The target is CopZ from Sulfobacillus, a member of a family of small chaperones that carry copper within the cell. The site considered here spans strands, helices and their connecting loops, and the binder is an antibody Fv.

Target sequence (possibly a single domain): MLTYDLKITGMHCVDCAHKVEAALQAVPGVTAAHVHYLKRRAQVTVENPTIVVDHLRQAVQAAGYDATPG

Starting binder: VH: QVQLQQPGAELVKPGASVKLSCKASGYTSTDYDDHWVKQRPGRGLEWIGRIDSDTDETKYNEKFKSKATLTVDKPSSTAYMQLSSLTSEDSAVYYCAREDLDSDEFEYYWGQGTTVTVSS VL: QAVVTQESALTTSPGETVTLTCRSSTGAVTEENGANWVQEKPDHLFTGLIGGTSNRMPGVPARFSGSLIGNKAALTITGAQTEDEAIYFCALNYDLEWVFGGGTKLTVL

Computed backbone of the complex, before any changes:
């Protein structure tokens, strides 16, 4: 299992953080995702090492935000 | 130990601009928020805005959107606030406060402030 | 726009426990408001005490603690000391903006 730490761009409200968290949790192979609202960071645990940060970034972008590796 | 270094005083003329600095020493994190705060006697503290050093995102108190511009120079760990079109209402002490975003704990550091005096 | 309200002044004595509060006009204070407590001593000496509601800053004496009590953020000083005489500000986070309370002047007699 692998844990990614991502900086989230565009997340300015608590509801925004919930949307980002839900988008990350919906990615196939993600076993856990937690968004730290005040720090604008996400920790994402994946079961399969073939899930790379770009897959997670794309999911965040589809929700209307952006992510970079932390 | 972490210190946020601000110049002690700035004397400026009405209508001019001033650029205030806030330089961190003893600080190695690269993801932080720099907040700016205004204090006038008897008026408490007013939050001006913040800048995220990693994303460059800014947020301003609406009252200060046309007055203040926040920037950060990440290599030097220095934050800046430019105040424009100065009037006597801008005479105050201005603080920077840094929130570390890299740690698991909430860590804040305060500067000791720059006194800005706007006088003709 | 949110208004953050603090007691204007409180008086305590050395050794007593005192609690300062920080109330939001918009409703109950929660962890997402990330209450910050800062102490101001004479000549603009600002010291961060508490961040994120309850996290004590490094070097801050253990007598200072932060919590949520009765829909408010609270700063509790357990066993107040004469050097704790100061002005205490709280700030609450709303959509990543800080809103300061008016400050509480604590007198220790």
């Amino acid at each position: 299992m692998l844990t990614y730490d991502l900086k989230i761009t565009g997340m300015h409200c608590v509801d925004c953080a919930h949307k980002v968290e839900a988008a990350l949790q919906a990615v196939p192979g993600v076993t856990a995702a937690h968004v730290h609202y005040l720090k604008r960071r996400a920790q994402v645990t994946v079961e399969n090492p073939t899930i790379v940060v770009d897959h997670l970034r794309q999911a965040v972008q589809a929700a209307g935000y952006d992510a970079t590796p932390g | 130990q972490v210190q946020l270094q601000q110049p002690g005083a700035e004397l400026v003329k009405p209508g001019a601009s001033v650029k205030l600095s806030c330089k961190a020493s003893g600080y190695t994190s690269t993801d932080y928020d720099d907040h700016w705060v205004k204090q006038r006697p008897g008026r408490g503290l007013e939050w001006i805005g913040r800048i995220d050093s990693d994303t460059d995102e800014t947020k301003y108190n609406e009252k200060f959107k046309s007055k203040a511009t926040l920037t950060v120079d990440k290599p030097s760990s220095t934050a800046y606030m430019q105040l424009s079109s100065l009037t006597s209402e801008d005479s105050a002490v201005y603080y920077c406060a840094r929130e570390d975003l890299d740690s698991d704990e909430f860590e804040y550091y305060w500067g000791q402030g720059t006194t800005v005096t706007v006088s003709s | 726009q949110a208004v953050v309200t603090q007691e204007s002044a409180l008086t305590t004595s050395p050794g007593e426990t005192v609690t300062l509060t920080c109330r939001s006009s918009t409703g109950a204070v929660t962890e997402e408001n990330g209450a910050n407590w800062v102490q101001e001593k004479p000549d603009h000496l600002f010291t961060g005490l508490i961040g994120g509601t309850s996290n004590r800053m490094p070097g801050v004496p253990a007598r200072f603690s932060g919590s949520l009590i009765g829909n408010k953020a609270a700063l509790t000083i357990t066993g107040a000391q004469t050097e704790d005489e100061a002005i205490y500000f709280c700030a609450l986070n709303y959509d990543l903006e800080w809103v300061f309370g008016g400050g509480t002047k604590l007198t220790v007699l």

On the target, Lys7, Arg40 and Arg41 form a basic patch on the strands, next to a loop bearing His12 and a helical turn made of Tyr37, Leu38 and Lys39. Binder residues carry the prefix H: or L: for the heavy or light chain, each numbered sequentially, and target residues carry none. All structures and binding outcomes are computed, and none has been measured. Each mutant is compared with the parent sequence, meaning the best design up to that point.

The first mutation, L:L96E, replaces a CDR-L3 leucine that lies against His12, Tyr37, Leu38 and Arg40. Binding is predicted to be severely impaired, and no reliable pose emerges. Despite the nearby arginine, this partly enclosed position probably needs a nonpolar side chain.

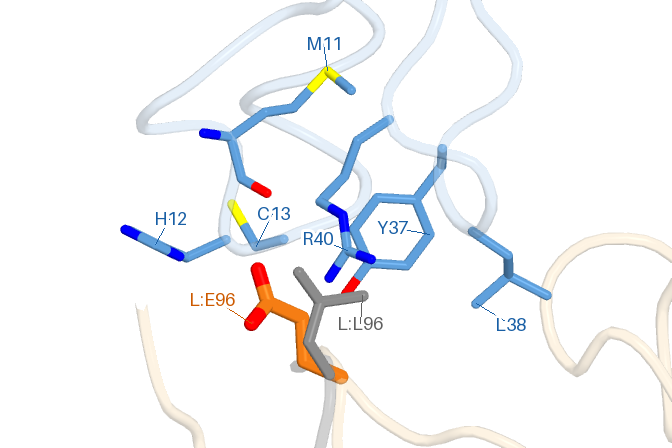
L:L96E beside His12, Tyr37, Leu38 and Arg40, with the old side chain gray, the new one orange and target residues blue. These views use one predicted model apiece and draw its polar contacts as dashes; a bond that most other predictions lack is treated as absent in the text.

H:D102T, H:S103P and H:F106K alter CDR-H3, where the aspartate pairs with Arg41, the serine backbone hydrogen-bonds to Lys39, and the phenylalanine covers His36, Leu38 and Lys39. Against the parent sequence, this mutant is predicted to bind far more weakly. H:Thr102 takes up a backbone bond to Lys39 and H:Pro103 meets Asp5 and Arg41, but H:Lys106 only grazes Lys39. Losing a salt bridge and the cover over Leu38 may both matter.

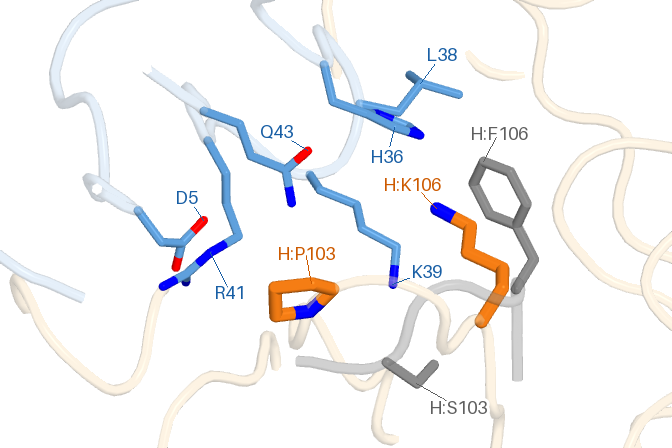
H:S103P and H:F106K near Asp5, His36, Leu38, Lys39 and Arg41.

H:E105Y changes a glutamate whose backbone hydrogen-bonds to Lys39. Predicted affinity falls sharply, and the complex cannot be placed with confidence. Tyrosine could make the same backbone bond, so the cause may be lost negative charge or altered loop shape.

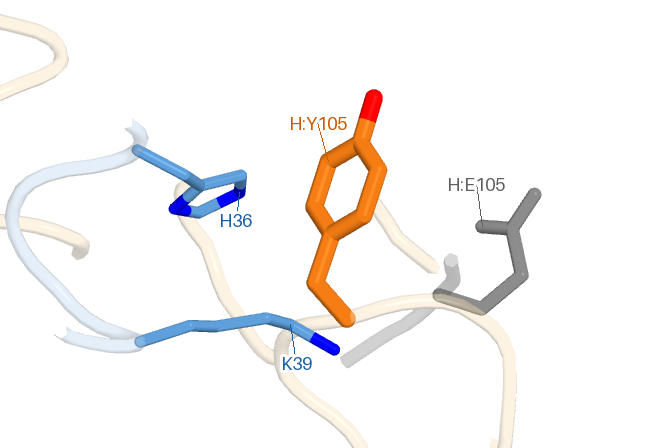
H:E105Y overlaid on the parent pose, near His36 and Lys39.

The next mutant combines H:D31F, H:L101G and L:L96D. H:Asp31 bridges Lys7 and Arg41, H:Leu101 rests on Lys39 with a backbone bond to Arg41, and L:Leu96 sits between His12 and the helical turn. The binder is expected to grip far more loosely. It docks differently, with H:Phe31 on His34, His36 and Gln43 and the other two new residues scarcely engaged, probably because several anchors disappear at once.

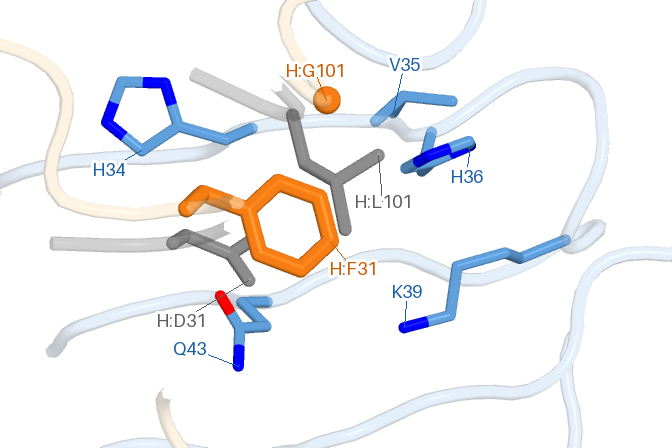
H:D31F and H:L101G near His34, Val35, His36 and Gln43, with the old binder overlaid on the new pose.

H:D54A, H:D104R and L:L96P replace an aspartate against Lys7, another brushing Lys39, and the same CDR-L3 leucine. Modelling indicates a greatly weakened interface, with no dependable pose. Removing two acids and adding arginine should suit a basic site poorly, and proline may distort CDR-L3.

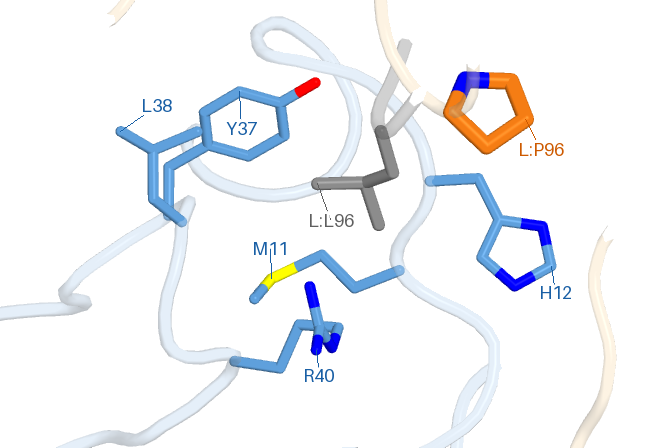
L:L96P overlaid on the parent pose, near His12, Tyr37, Leu38 and Arg40.

H:D52H, L:G34L and L:L96D change an aspartate bridging Lys7 and Arg40, a glycine just reaching Leu38, and again L:Leu96. Predicted binding drops steeply, and the pose is uncertain. The lost salt bridges and the acid at L:96 are both plausible causes.

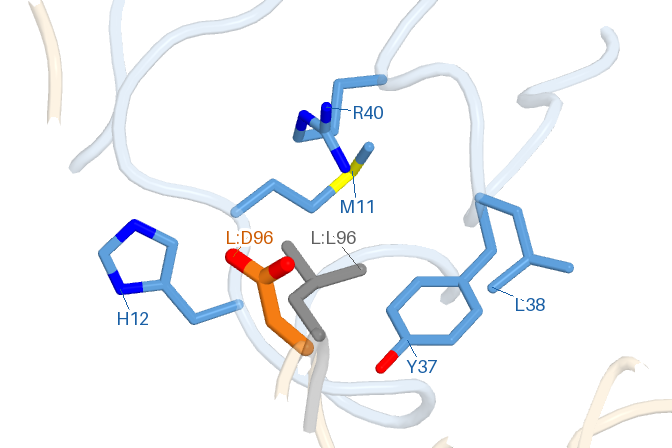
L:L96D overlaid on the parent pose, near His12, Tyr37, Leu38 and Arg40.

H:K59H, H:F106L and L:G34Y involve a lysine with no stable contact, the phenylalanine over His36, Leu38 and Lys39, and the glycine beside Leu38. Binding is predicted to improve, and this mutant becomes the parent sequence. H:His59 settles against His12, while H:Leu106 and L:Tyr34 both pack on Leu38. L:Asp95 also gains contact with Cys13. Better enclosure of Leu38 and one fewer positive charge may outweigh the loss of the H:Asp102 salt bridge and the H:Glu105 backbone bond.

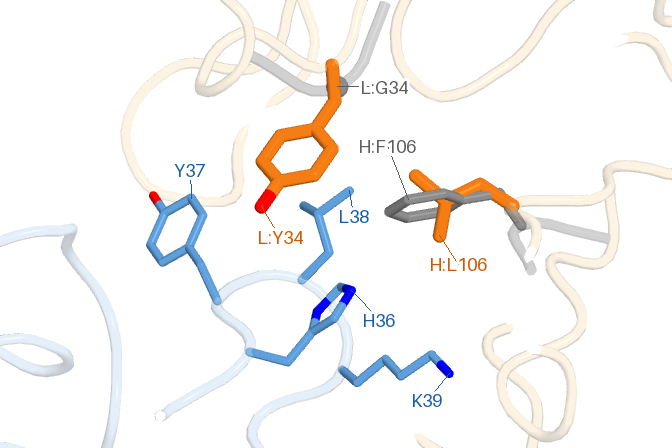
H:F106L and L:G34Y around His36, Tyr37, Leu38 and Lys39.

H:E57K, L:M57L and L:N93D follow. The glutamate lies on Thr9 and hydrogen-bonds to the Gly10 backbone, the methionine has no lasting contact, and the asparagine touches Leu38. Relative to the parent sequence, predicted binding is much weaker, with no credible pose. Lysine cannot accept the glutamate's hydrogen bond, and a charge beside Leu38 may add to the cost.

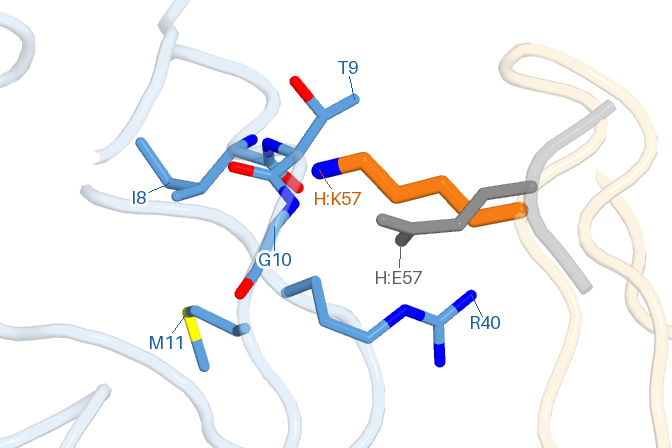
H:E57K overlaid on the parent pose, near Thr9, Gly10 and Arg40.

H:H59K, L:E32S and L:N93D affect the histidine on His12, a glutamate grazing Val14, and the asparagine on Leu38. Computed affinity falls greatly, and no pose is trustworthy. H:Lys59 was compatible with docking in the starting design, which casts suspicion on the light-chain changes, particularly the recurring L:Asp93.

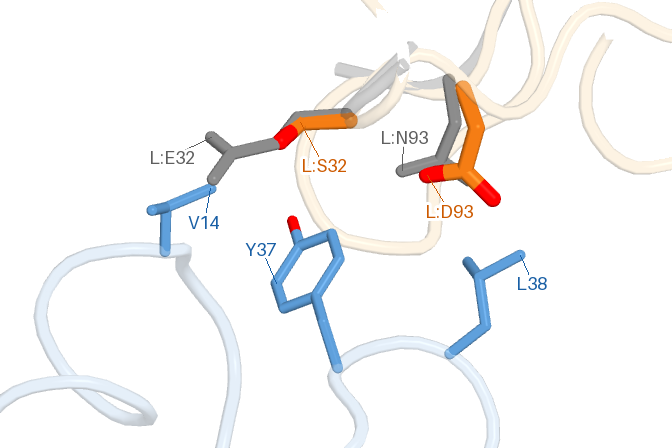
L:N93D and L:E32S overlaid on the parent pose, near Val14, Tyr37 and Leu38.

H:L101N replaces a leucine that now both packs against Lys39 and bonds to it through the backbone. The binder is expected to hold the target more loosely. Asparagine still touches Lys39, but the hydrogen bond is lost, as is the contact of L:Leu96 with Arg40. Leucine probably suits the lysine's aliphatic stem better.

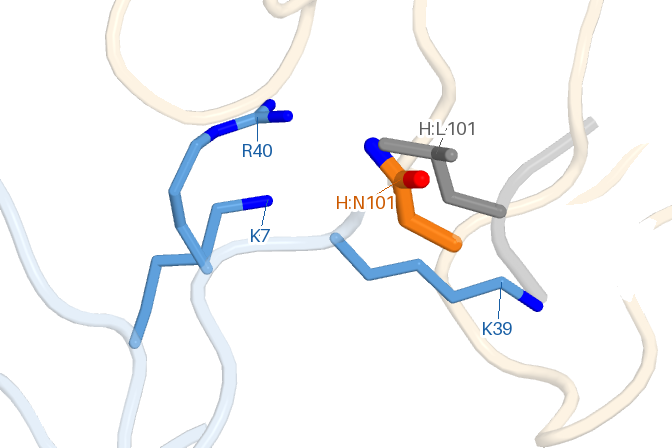
H:L101N near Lys7, Lys39 and Arg40.

H:D31H, H:R50Q and H:H59E change the aspartate bridging Lys7 and Arg41, an arginine pressed against the like-charged Arg40, and the histidine on His12. In the model, the interface weakens. H:His31 touches both basic residues and hydrogen-bonds to Arg41, H:Gln50 largely withdraws from Arg40, and H:Glu59 hydrogen-bonds to His12. These bonds and the relief of repulsion apparently fail to repay two lost salt bridges.

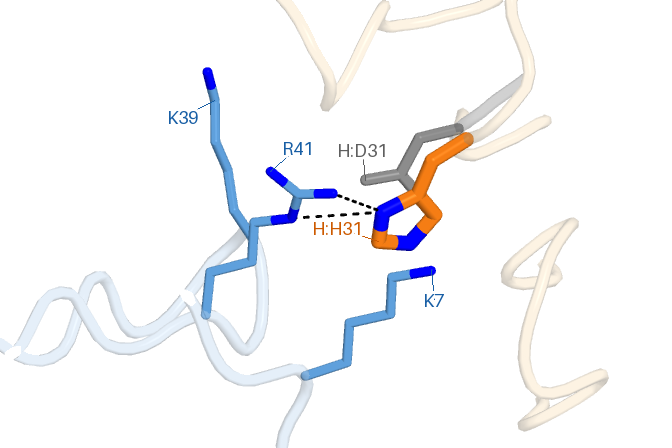
H:D31H near Lys7, Lys39 and Arg41.

H:D52L, H:D102G and L:Y34I replace the aspartate between Lys7 and Arg40, an aspartate now without steady contact, and the tyrosine on Leu38. Predicted binding goes down markedly. The pose shifts, with H:Leu52 against Arg40, L:Ile34 against Tyr37 and Leu38, and H:Gly102 making no contact. H:Thr55 leaves Lys7 and Thr9, suggesting that CDR-H2 slips without its charged anchor.

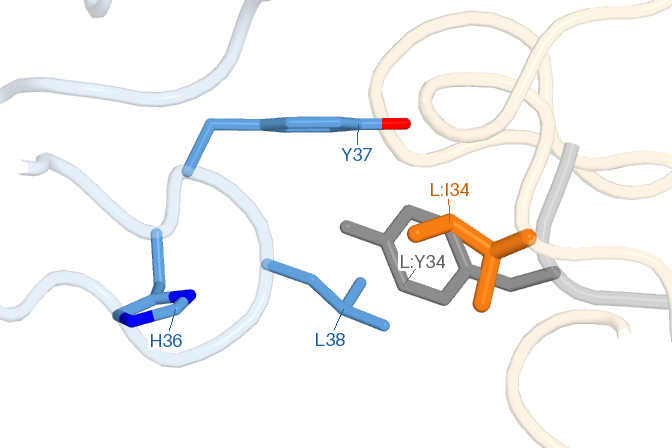
L:Y34I near His36, Tyr37 and Leu38.

In the mutant carrying L:M57F, L:D95N and L:E97G, only the aspartate starts with stable contacts, touching Cys13 and forming backbone-mediated hydrogen bonds with Val14 and Tyr37. Binding is predicted to be enhanced, and all three mutations are carried forward. L:Asn95 only skims His12, Cys13 and Tyr37, and the other two positions remain unengaged, so the contacts do not explain the gain.

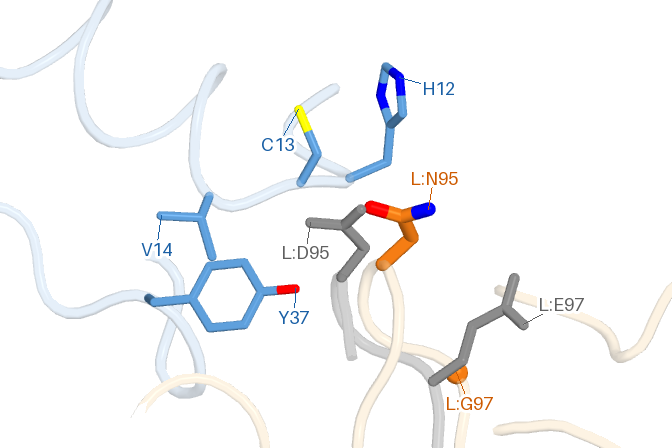
L:D95N and L:E97G near His12, Cys13, Val14 and Tyr37.

H:D52E, H:D104W and L:N93W enlarge the aspartate bridging Lys7 and Arg40, the aspartate brushing Lys39, and an asparagine now hydrogen-bonded to Tyr37. Compared with the parent sequence, the mutant is predicted to bind much less tightly. In a shifted pose, H:Trp104 spreads over His34, His36 and Arg41 to Gln43, L:Trp93 meets Tyr37 and Leu38, and H:Glu52 pairs with Arg40 alone. H:Glu99 gains a salt bridge to Lys39, but the added bulk seems to pull CDR-H2 away from Lys7 and Thr9.

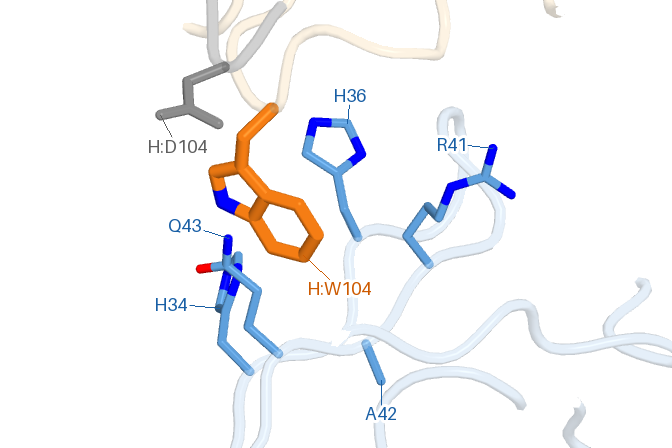
H:D104W near His34, His36, Arg41 and Gln43, with the old binder overlaid on the new pose.

L:N33T changes a CDR-L1 asparagine that makes no consistent contact with the target. Predicted affinity rises, and the mutation joins the parent sequence. Threonine makes no steady contact either, so the effect may be indirect, perhaps through the loop carrying L:Glu32 and L:Tyr34.

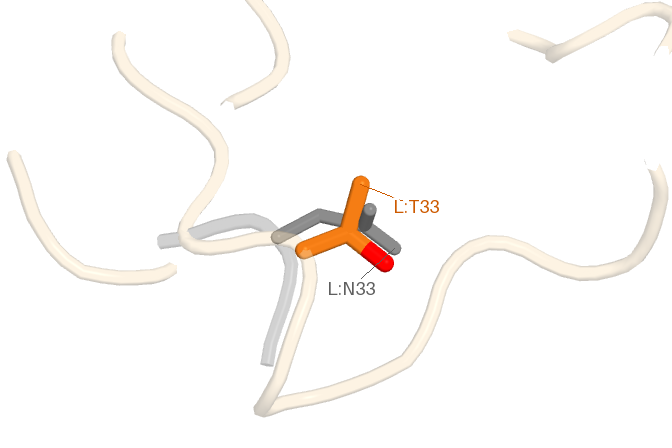
L:N33T, with no target residue close enough to be drawn.

H:D52Y, H:E57T and H:S103T replace the acid between Lys7 and Arg40, the acid at Thr9 and Gly10, and a serine lightly touching Lys39. The modelled grip is far looser, and no convincing pose is found. CDR-H2 loses two carboxylates that probably fix it to the target.

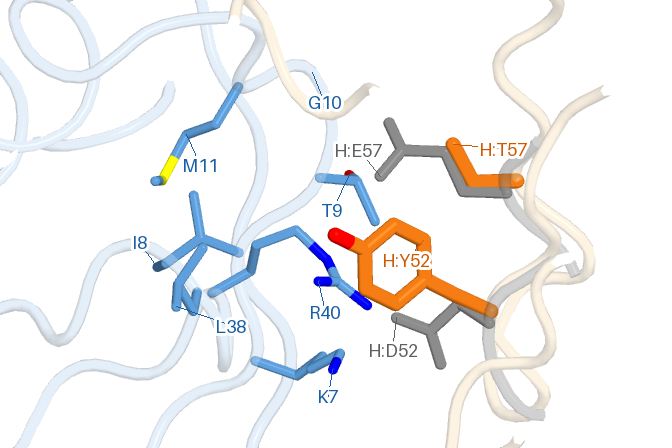
H:D52Y and H:E57T overlaid on the parent pose, near Lys7, Thr9, Gly10 and Arg40.

H:D31Y, H:D54S and L:N93M alter the aspartate bridging Lys7 and Arg41, a second now paired with Arg41, and an asparagine at the edge of Tyr37 and Leu38. The computed interface is greatly weakened. H:Tyr31 hardly reaches the basic pair, H:Ser54 touches Lys7 and hydrogen-bonds to Arg41, and L:Met93 contacts Leu38 while L:Leu96 loses it. H:Asp52 also releases Lys7, so the basic patch is stripped of salt bridges, the likely main cost.

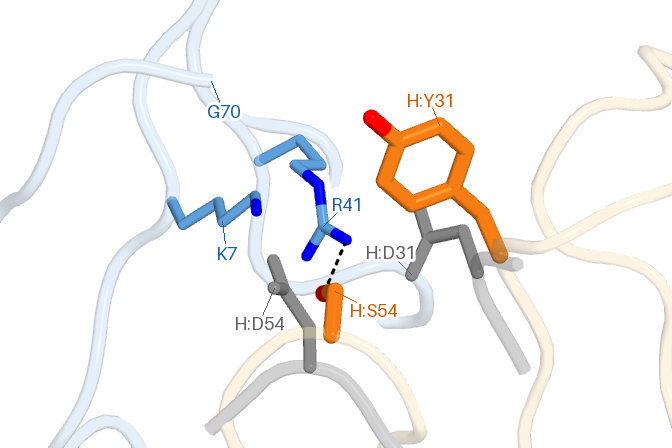
H:D31Y and H:D54S near Lys7, Arg41 and Gly70.

H:D33E, H:D52N and H:E57F change both aspartates paired with Arg40, one also serving Lys7, and the glutamate at Thr9 and Gly10. Predicted binding declines steeply, leaving no well-defined pose. Two charges are removed and a third is moved outward, which probably dismantles the network around Arg40.

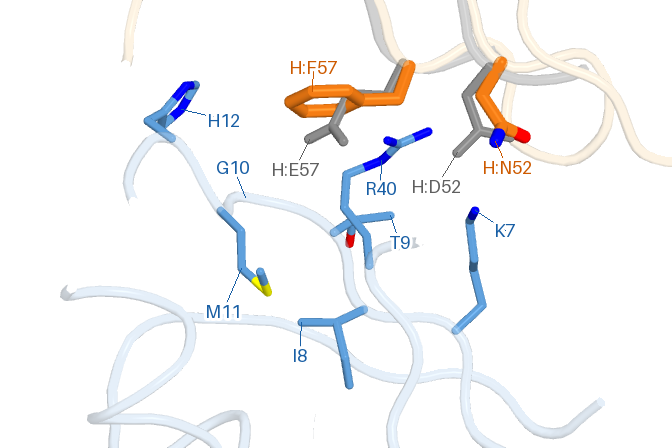
H:E57F and H:D52N overlaid on the parent pose, near Lys7, Thr9, Gly10 and Arg40.

The best design overall carries H:K59H, H:F106L, L:N33T, L:G34Y, L:M57F, L:D95N and L:E97G. It has a confidently modelled interface and is predicted to bind far better than the starting design.

Final sequence: VH: QVQLQQPGAELVKPGASVKLSCKASGYTSTDYDDHWVKQRPGRGLEWIGRIDSDTDETHYNEKFKSKATLTVDKPSSTAYMQLSSLTSEDSAVYYCAREDLDSDELEYYWGQGTTVTVSS VL: QAVVTQESALTTSPGETVTLTCRSSTGAVTEETYANWVQEKPDHLFTGLIGGTSNRFPGVPARFSGSLIGNKAALTITGAQTEDEAIYFCALNYNLGWVFGGGTKLTVL

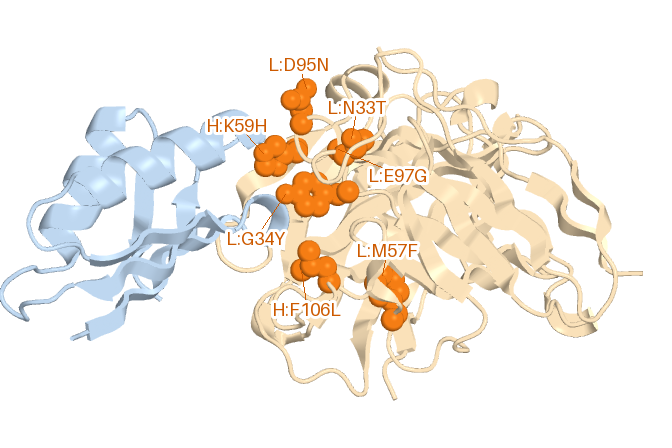
The final complex, with the target pale blue, the binder pale orange and side chains that differ from the start as orange spheres.

The predictions favor a binder that meets the basic patch with short acidic side chains. H:Asp31 pairs with Lys7 and Arg41, H:Asp33 with Arg40, H:Asp52 with Lys7 and Arg40, and H:Asp54 with Arg41. Beside them, H:Thr55 rests on Lys7 and Thr9, while H:Glu57 and H:His59 hydrogen-bond to the backbone of Gly10 and Met11. The helical turn is best met by hydrophobic or aromatic residues, with L:Leu96, L:Tyr34 and H:Leu106 around Leu38 and H:Leu101 along Lys39. Changes without direct contact, such as L:N33T, can also help.

The predictions disfavor an acid at L:96, asparagine at H:101 and tyrosine at H:105, each supported by a single-site mutant. They also argue against replacing the acids that face the basic patch, placing charge against Leu38 and adding tryptophans at H:104 and L:93, although these changes appear only in combination and their individual costs remain uncertain.